# Fitting a nanobody to a Termititenax putative nucleotidyltransferase

This site on a putative nucleotidyltransferase from Termititenax mixes aromatic and aliphatic side chains with charges of both signs. A binder, here a nanobody, has to cover oily surface without stranding the polar groups beside it. All structures and binding outcomes below are computed, and none is measured.

Target: MKNETLVSDLVENLKPANPYKIVLFGSCARDEMTADSDIDLMVVLDNDDVAKTYEERAQKELAVCKLVRDINYKVALDILVYSKKELSILKDYGNFFIEEVEKTGKVIYEKGN

Starting nanobody: EVQLQASGGGFVQPGGSLRLSCAASGSLYRVNAVGWFRQAPGKEREFVSAIRIILEDGSYYADSVKGRFTISRDNSKNTVYLQMNSLRAEDTATYYCAPGHGGRRPSHYKYWGQGTQVTVSS

Modelled complex:
Amino acid sequence: MKNETLVSDLVENLKPANPYKIVLFGSCARDEMTADSDIDLMVVLDNDDVAKTYEERAQKELAVCKLVRDINYKVALDILVYSKKELSILKDYGNFFIEEVEKTGKVIYEKGN
Amino acid sequence: EVQLQASGGGFVQPGGSLRLSCAASGSLYRVNAVGWFRQAPGKEREFVSAIRIILEDGSYYADSVKGRFTISRDNSKNTVYLQMNSLRAEDTATYYCAPGHGGRRPSHYKYWGQGTQVTVSS
């Protein structure tokens, strides 16, 4: 499966979750993929919900993971899920993972673009 | 950026208790979570416990340690603690703490330090 086909499939499968933005990061964004590499995704949902518990976050992540299950059988996916509000909170704290994703990530989908 | 240093390991008898510390060089608020992992000789690094810092409040545990270990934090000291009670021989391992975005997989965490040895023996 070529990277461009994979990216298109990911975006199409994720659209039912109403994403605001989807970002590849890690080795895939740097074109350093190996056969054993996970594909790292950040999915930002187009809402202002903030998970109140670990269980709520896990349910959000599971719902997104189900949409790409068929792809995940072929390629290991590692998916982070945040709402727009959650991303804003992380940015306000200067979160170093968000800083890294912004510096090195590849935006593969953005609503209104 | 944020470096974490694990400490507090030692020798303890079965049934005993030990408290590990994970001290950050800067503010804990720059990370999503702090995770504890352990590795025994000849085995892979396994998840022990994690605590979330910024978003949802909460902590979670591997089934093998649930009810015996408690993770906590003191933000004024930028330190996360792992209180280990009712220790067993199978808890013997090098324990590592690392910052990450959460989850149970080691790939979700970065900047692994030296670790601290815990030995549970009669």

Numbering runs sequentially along each chain, not by an antibody scheme. Swaps are always made in the nanobody, each time on the best version so far, called the working design.

## Contacts across the binding loops

In CDR1, Arg30 hydrogen-bonds with target Gly94, Asn95 and Phe96 and pairs with target Glu99. CDR2's Leu55 rests against target Tyr82, Glu86, Ile89 and Leu90, while CDR3's Lys110 pairs with target Glu100. With Arg30 to Asn, Leu55 to Gly and Lys110 to Arg, is binding tightened or loosened?

Loosened, the prediction says, so the starting design stays. The variant cannot be placed reliably. Losing arginine's charge or leucine's bulk could be responsible.

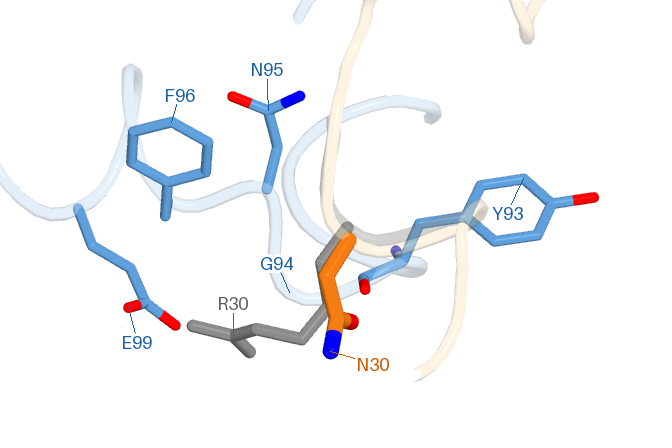
Arg30 to Asn, laid onto the earlier design's pose, with the old side chain gray, the new one orange, and target Tyr93, Gly94, Asn95, Phe96 and Glu99 blue. Only one of the repeated predictions is pictured each time, with dashes for its possible hydrogen bonds; some don't hold up in repeat predictions, and the text doesn't count them.

Tyr111 in CDR3 leans on target Phe96. What is your call on Tyr111 to Thr: keep, cut or indifferent?

Indifferent; predicted binding is about flat, and tyrosine stays. Threonine makes no lasting contact, which suggests that the ring contributes little.

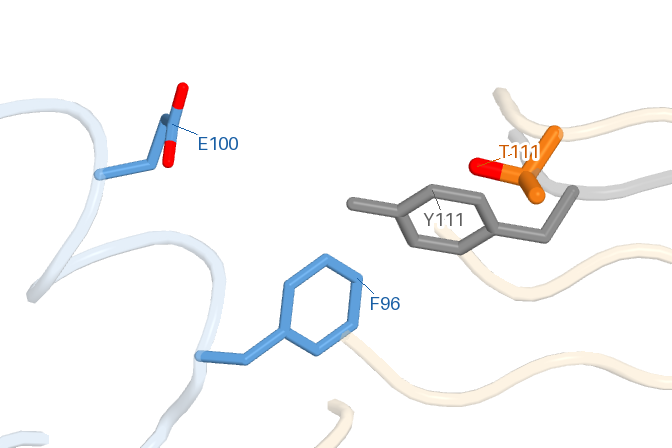
Tyr111 to Thr, with target Phe96 and Glu100.

Asn32 in CDR1 hydrogen-bonds to target Tyr82 and Asn95. Would you regret ordering Asn32 to Ser?

No, predicted binding improves, and this becomes the working design. Serine keeps only the bond to target Asn95, while binder Glu56 gains contact with target Tyr54. These contacts do not clearly explain the gain.

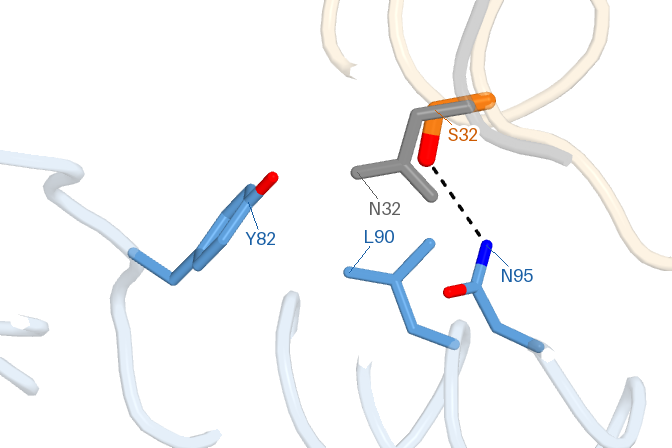
Asn32 to Ser, with target Tyr82, Leu90 and Asn95.

CDR1's Tyr29 lies against target Tyr93, and CDR3's His101 against target Leu80. Binder Tyr111 touches target Phe96 and hydrogen-bonds to target Glu100. Do Tyr29 to Trp, His101 to Leu and Tyr111 to Asn tighten or loosen binding?

They loosen it, as modelled, and are dropped. With no trustworthy structure, the cause remains open.

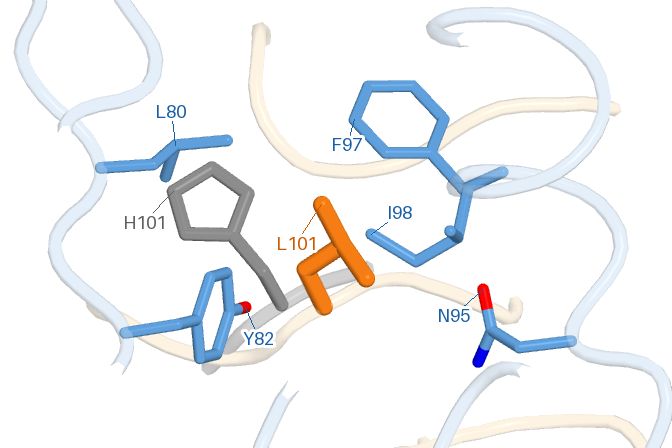
His101 to Leu, with target Leu80, Tyr82 and Phe97.

Binder Ser32 bonds to target Asn95. Glu56 in CDR2 lies along target Lys52, Thr53 and Tyr54 and pairs with target Arg57, though the target's like-charged Glu86 is close. Ser32 to Asp with Glu56 to Arg: keep, cut or indifferent?

Cut; computed binding worsens. Asp32 bonds to target Tyr82 and touches Leu90, while Arg56 only grazes target Ala51 and Lys52. Reversing the charge near target Arg57 plausibly hurts, but the aspartate may share the blame.

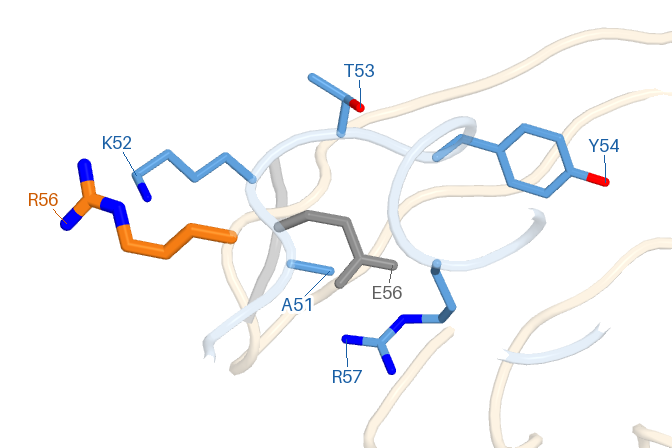
Glu56 to Arg, with target Ala51, Lys52, Thr53, Tyr54 and Arg57.

## Around target Asp78 and Arg57

Binder Tyr29 meets target Tyr93, binder Ser32 bonds to target Asn95, and CDR3's His108 just brushes target Asp78. Would you regret ordering Tyr29 to Leu, Ser32 to Asn and His108 to Arg?

No, modelled binding improves, and all three enter the working design. Leu29 still meets target Tyr93, and Asn32 bonds again to target Tyr82 and Asn95. Arg108 forms salt bridges with target Glu61 and Asp78 and a hydrogen bond to the backbone of target Ile79. Its reach and positive charge suit this acidic patch and may explain the gain, though the swap is not isolated.

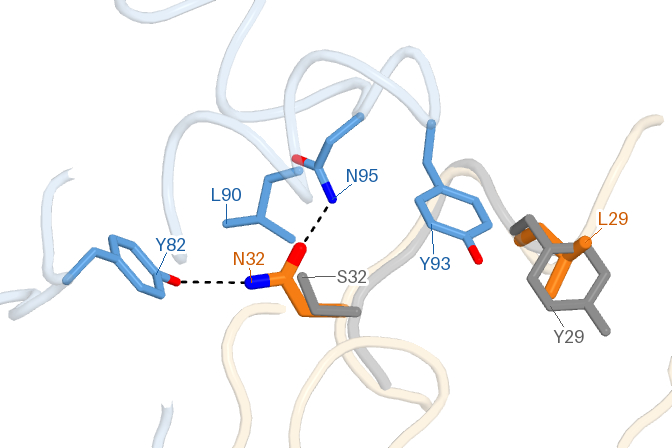
Ser32 to Asn and Tyr29 to Leu, with target Tyr82, Leu90, Tyr93 and Asn95.

CDR3's Ser107 skims target Asp38 and Asp78, next to Arg108 with its links to target Glu61, Asp78 and Ile79. With Ser107 to Arg and Arg108 to Ile, is binding tightened or loosened?

Greatly loosened, by the look of the prediction, so neither stays. Arg107 rests on target Asp38, and Ile108 hardly reaches target Asp78. An arginine next door apparently cannot replace the lost salt bridges.

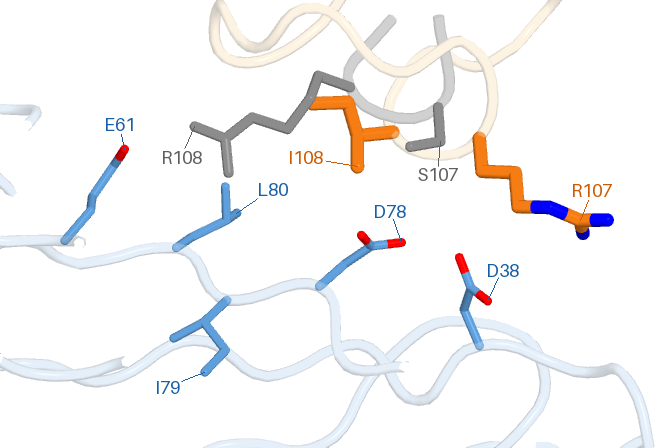
Arg108 to Ile and Ser107 to Arg, with target Asp38, Glu61, Asp78 and Ile79.

CDR2's Arg52 sits near target Arg57, and CDR3's Arg104 has no stable partner. What is your call on Arg52 to Glu with Arg104 to Thr?

Keep; predicted binding improves, and both join the working design. Glu52 forms a salt bridge with target Arg57, and Thr104 settles against target Tyr54. Binder Asn32 trades its hydrogen bonds for contact with target Leu90. Relief of charge repulsion is a likely contributor, although the two swaps cannot be separated.

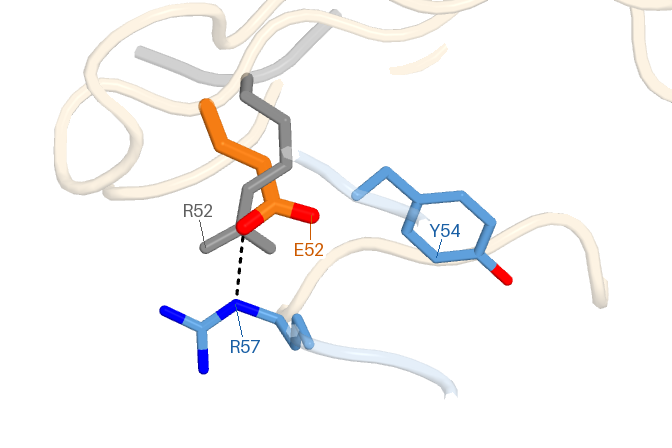
Arg52 to Glu, with target Tyr54 and Arg57.

## CDR2 and its neighboring loops

CDR1's Val31 lightly contacts target Asn95 and Phe96. In CDR2, Ile54 rests on target Glu86 and Leu90, and Glu56 shares a backbone hydrogen bond with target Lys52. Would you regret ordering Val31 to Leu, Ile54 to Val and Glu56 to Phe?

Not really; expected binding is about unchanged, and the working design stands. Leu31 meets target Phe96, Val54 meets target Leu90 and Tyr93, and Phe56 lies along target Lys52 through Tyr54. New packing may simply offset the lost backbone bond.

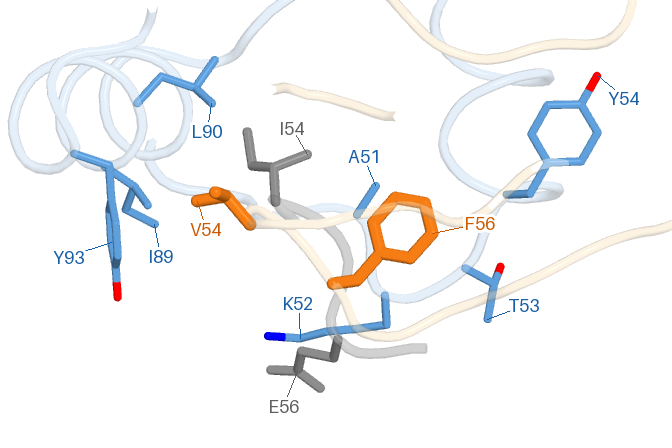
Ile54 to Val and Glu56 to Phe, with target Lys52, Thr53, Tyr54, Leu90 and Tyr93.

Binder Leu29 touches target Tyr93, and Leu55 now nestles against target Ala51 through Tyr54 and Arg57. Arg108 engages target Glu61, Asp78, Ile79 and Leu80. Do Leu29 to Trp, Leu55 to Asp and Arg108 to Met tighten or loosen binding?

They loosen it sharply in the prediction and are discarded. No dependable arrangement emerges. Methionine cannot form salt bridges and aspartate is costly to bury, so either could contribute, as could tryptophan's bulk.

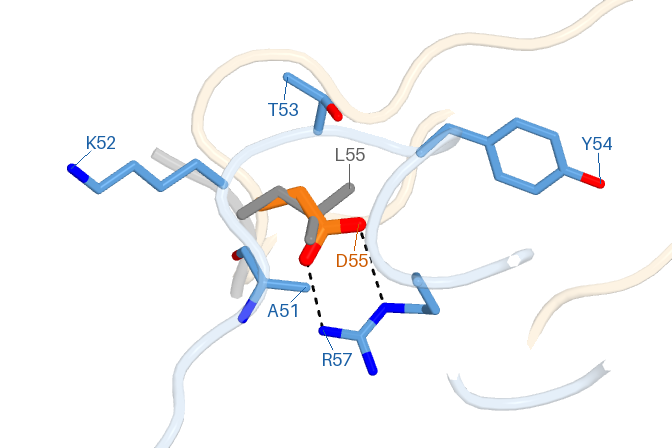
Leu55 to Asp, with target Ala51, Lys52, Thr53, Tyr54 and Arg57.

CDR1's Ser27 has no consistent target contact, while CDR2's Ile53 leans on target Tyr93. Ser27 to Val with Ile53 to Val: keep, cut or indifferent?

Indifferent; computed binding is roughly flat, and neither is adopted. Val27 finds no steady partner, and Val53 still reaches target Tyr93, so the smaller branched side chain seems sufficient.

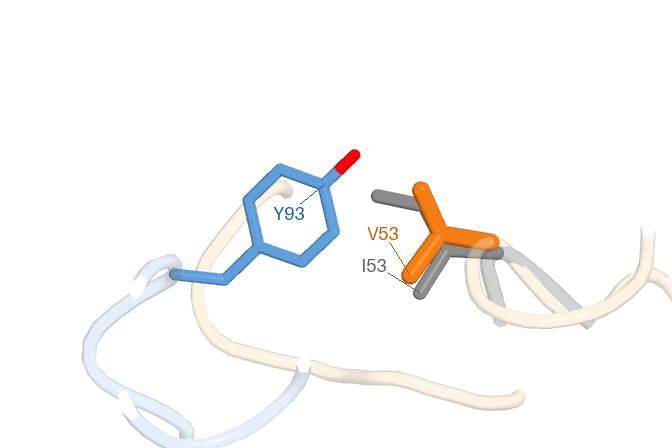
Ile53 to Val, with target Tyr93.

Binder Leu55 fits against target Ala51 through Tyr54 and Arg57. Would you regret ordering Leu55 to Tyr alone?

Probably; predicted binding gets worse, so leucine stays. Tyrosine contacts target Val50, Ala51, Arg57 and Glu86, and binder Glu56 loses its backbone bond to target Lys52. The larger ring appears to disturb the loop's fit.

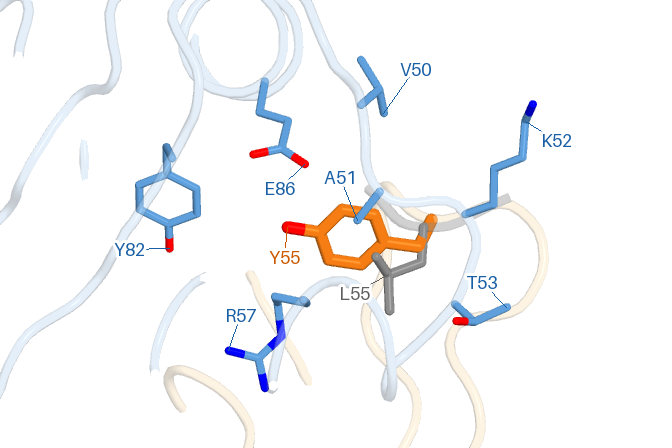
Leu55 to Tyr, with target Val50, Ala51, Lys52, Arg57 and Glu86.

Binder Glu52 pairs with target Arg57. With Glu52 to Tyr, is binding tightened or loosened?

Seemingly neither, as modelled, and glutamate remains. Tyrosine lies against target Tyr54 and Arg57. Packing may substitute for the salt bridge, or avoiding a positive charge here may be what matters most.

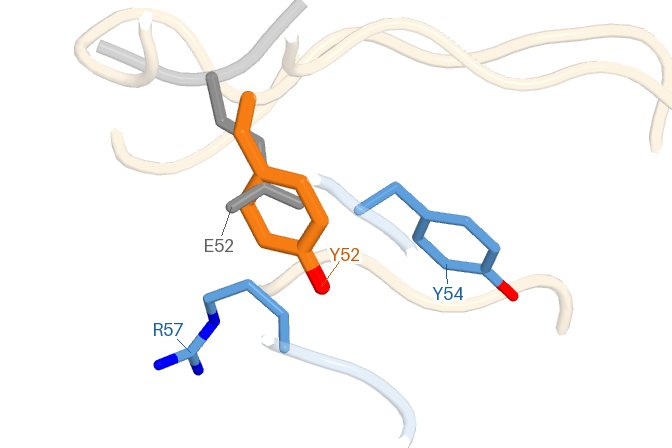
Glu52 to Tyr, with target Tyr54 and Arg57.

In CDR3, Arg105 pairs with target Asp78, while Arg108 holds target Glu61, Asp78, Ile79 and Leu80. What is your call on Arg105 to Met with Arg108 to His?

Cut; predicted binding is far worse. Met105 has no lasting contact, and His108 keeps only a hydrogen bond to target Asp78 and contact with Leu80. Losing the salt bridges to the acidic patch is the likely cause, though each swap's share is unknown.

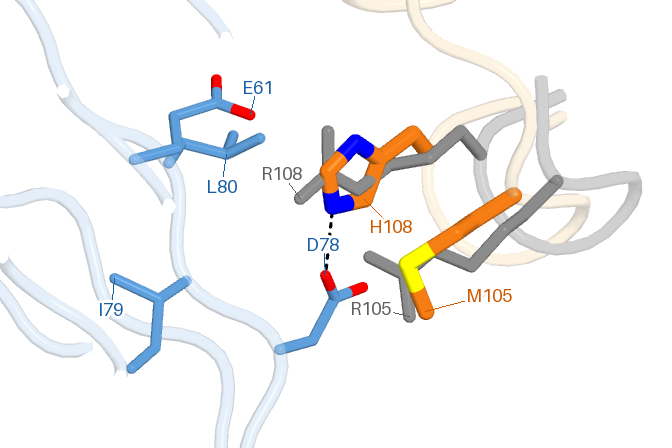
Arg108 to His and Arg105 to Met, with target Glu61, Asp78, Ile79 and Leu80.

In CDR2, Ile54 touches target Glu86 and Leu90, Leu55 covers target Ala51 through Tyr54 and Arg57, and Asp57 shares a backbone bond with target Lys52. Would you regret ordering Ile54 to Val, Leu55 to Phe and Asp57 to Asn?

Probably; computed binding worsens, and the working design stands. Val54 meets target Leu90 and Tyr93, Phe55 shifts to target Glu86, Ile89 and Leu90, and Asn57 touches target Lys52 without the backbone bond. A ring at binder position 55 may again be unsettling the loop.

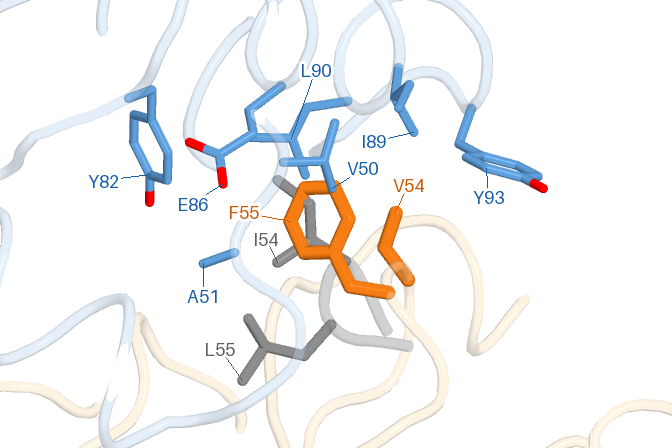
Leu55 to Phe and Ile54 to Val, with target Glu86, Ile89, Leu90 and Tyr93.

Binder Ile54 sits against target Glu86 and Leu90. Does Ile54 to Glu tighten or loosen binding?

It loosens predicted binding, so isoleucine stays. Glutamate touches target Leu90 and Tyr93 and hydrogen-bonds to target Asn95. That bond probably fails to repay the cost of putting a charge on oily surface near target Glu86.

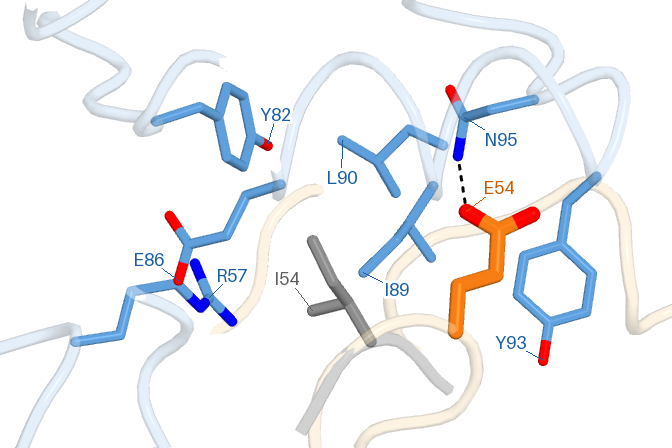
Ile54 to Glu, with target Glu86, Leu90, Tyr93 and Asn95.

## The whole interface

The best design overall carries Tyr29 to Leu, Arg52 to Glu, Arg104 to Thr and His108 to Arg, with position 32 back at asparagine. It is predicted to bind far better than the start, and its modelled interface is moderately confident.

Final nanobody: EVQLQASGGGFVQPGGSLRLSCAASGSLLRVNAVGWFRQAPGKEREFVSAIEIILEDGSYYADSVKGRFTISRDNSKNTVYLQMNSLRAEDTATYYCAPGHGGTRPSRYKYWGQGTQVTVSS

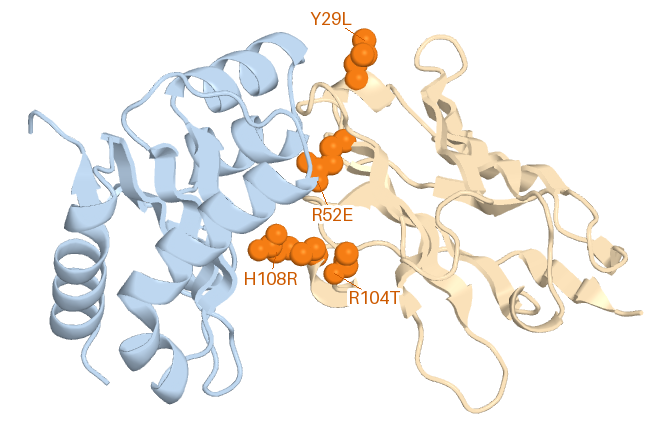
The final complex, with the target pale blue, the binder pale orange, and side chains that differ from the start as orange spheres.

The predictions most clearly favor long, positive side chains facing target Glu61 and Asp78, supplied by binder Arg108 and Arg105. Every design that removes Arg108 fares far worse, although each carries other swaps too. Opposite target Arg57, glutamate and tyrosine serve about equally at binder position 52.

For packing, the predictions favor aliphatic side chains at binder positions 54 and 55, with the adjoining backbone bonded to target Lys52. In the best model, binder Leu29 and Ile53 cover target Tyr93, binder Thr104 meets target Tyr54, binder His101 meets target Leu80 and Phe97, and binder Arg30 pairs with target Glu99, though none is tested alone.

In the binder, the predictions argue against a negative charge at 54, an aromatic ring at 55 and, less directly, arginine at 52 or 56. Above all, they disfavor stripping positive charge from the part of CDR3 that faces the acidic patch.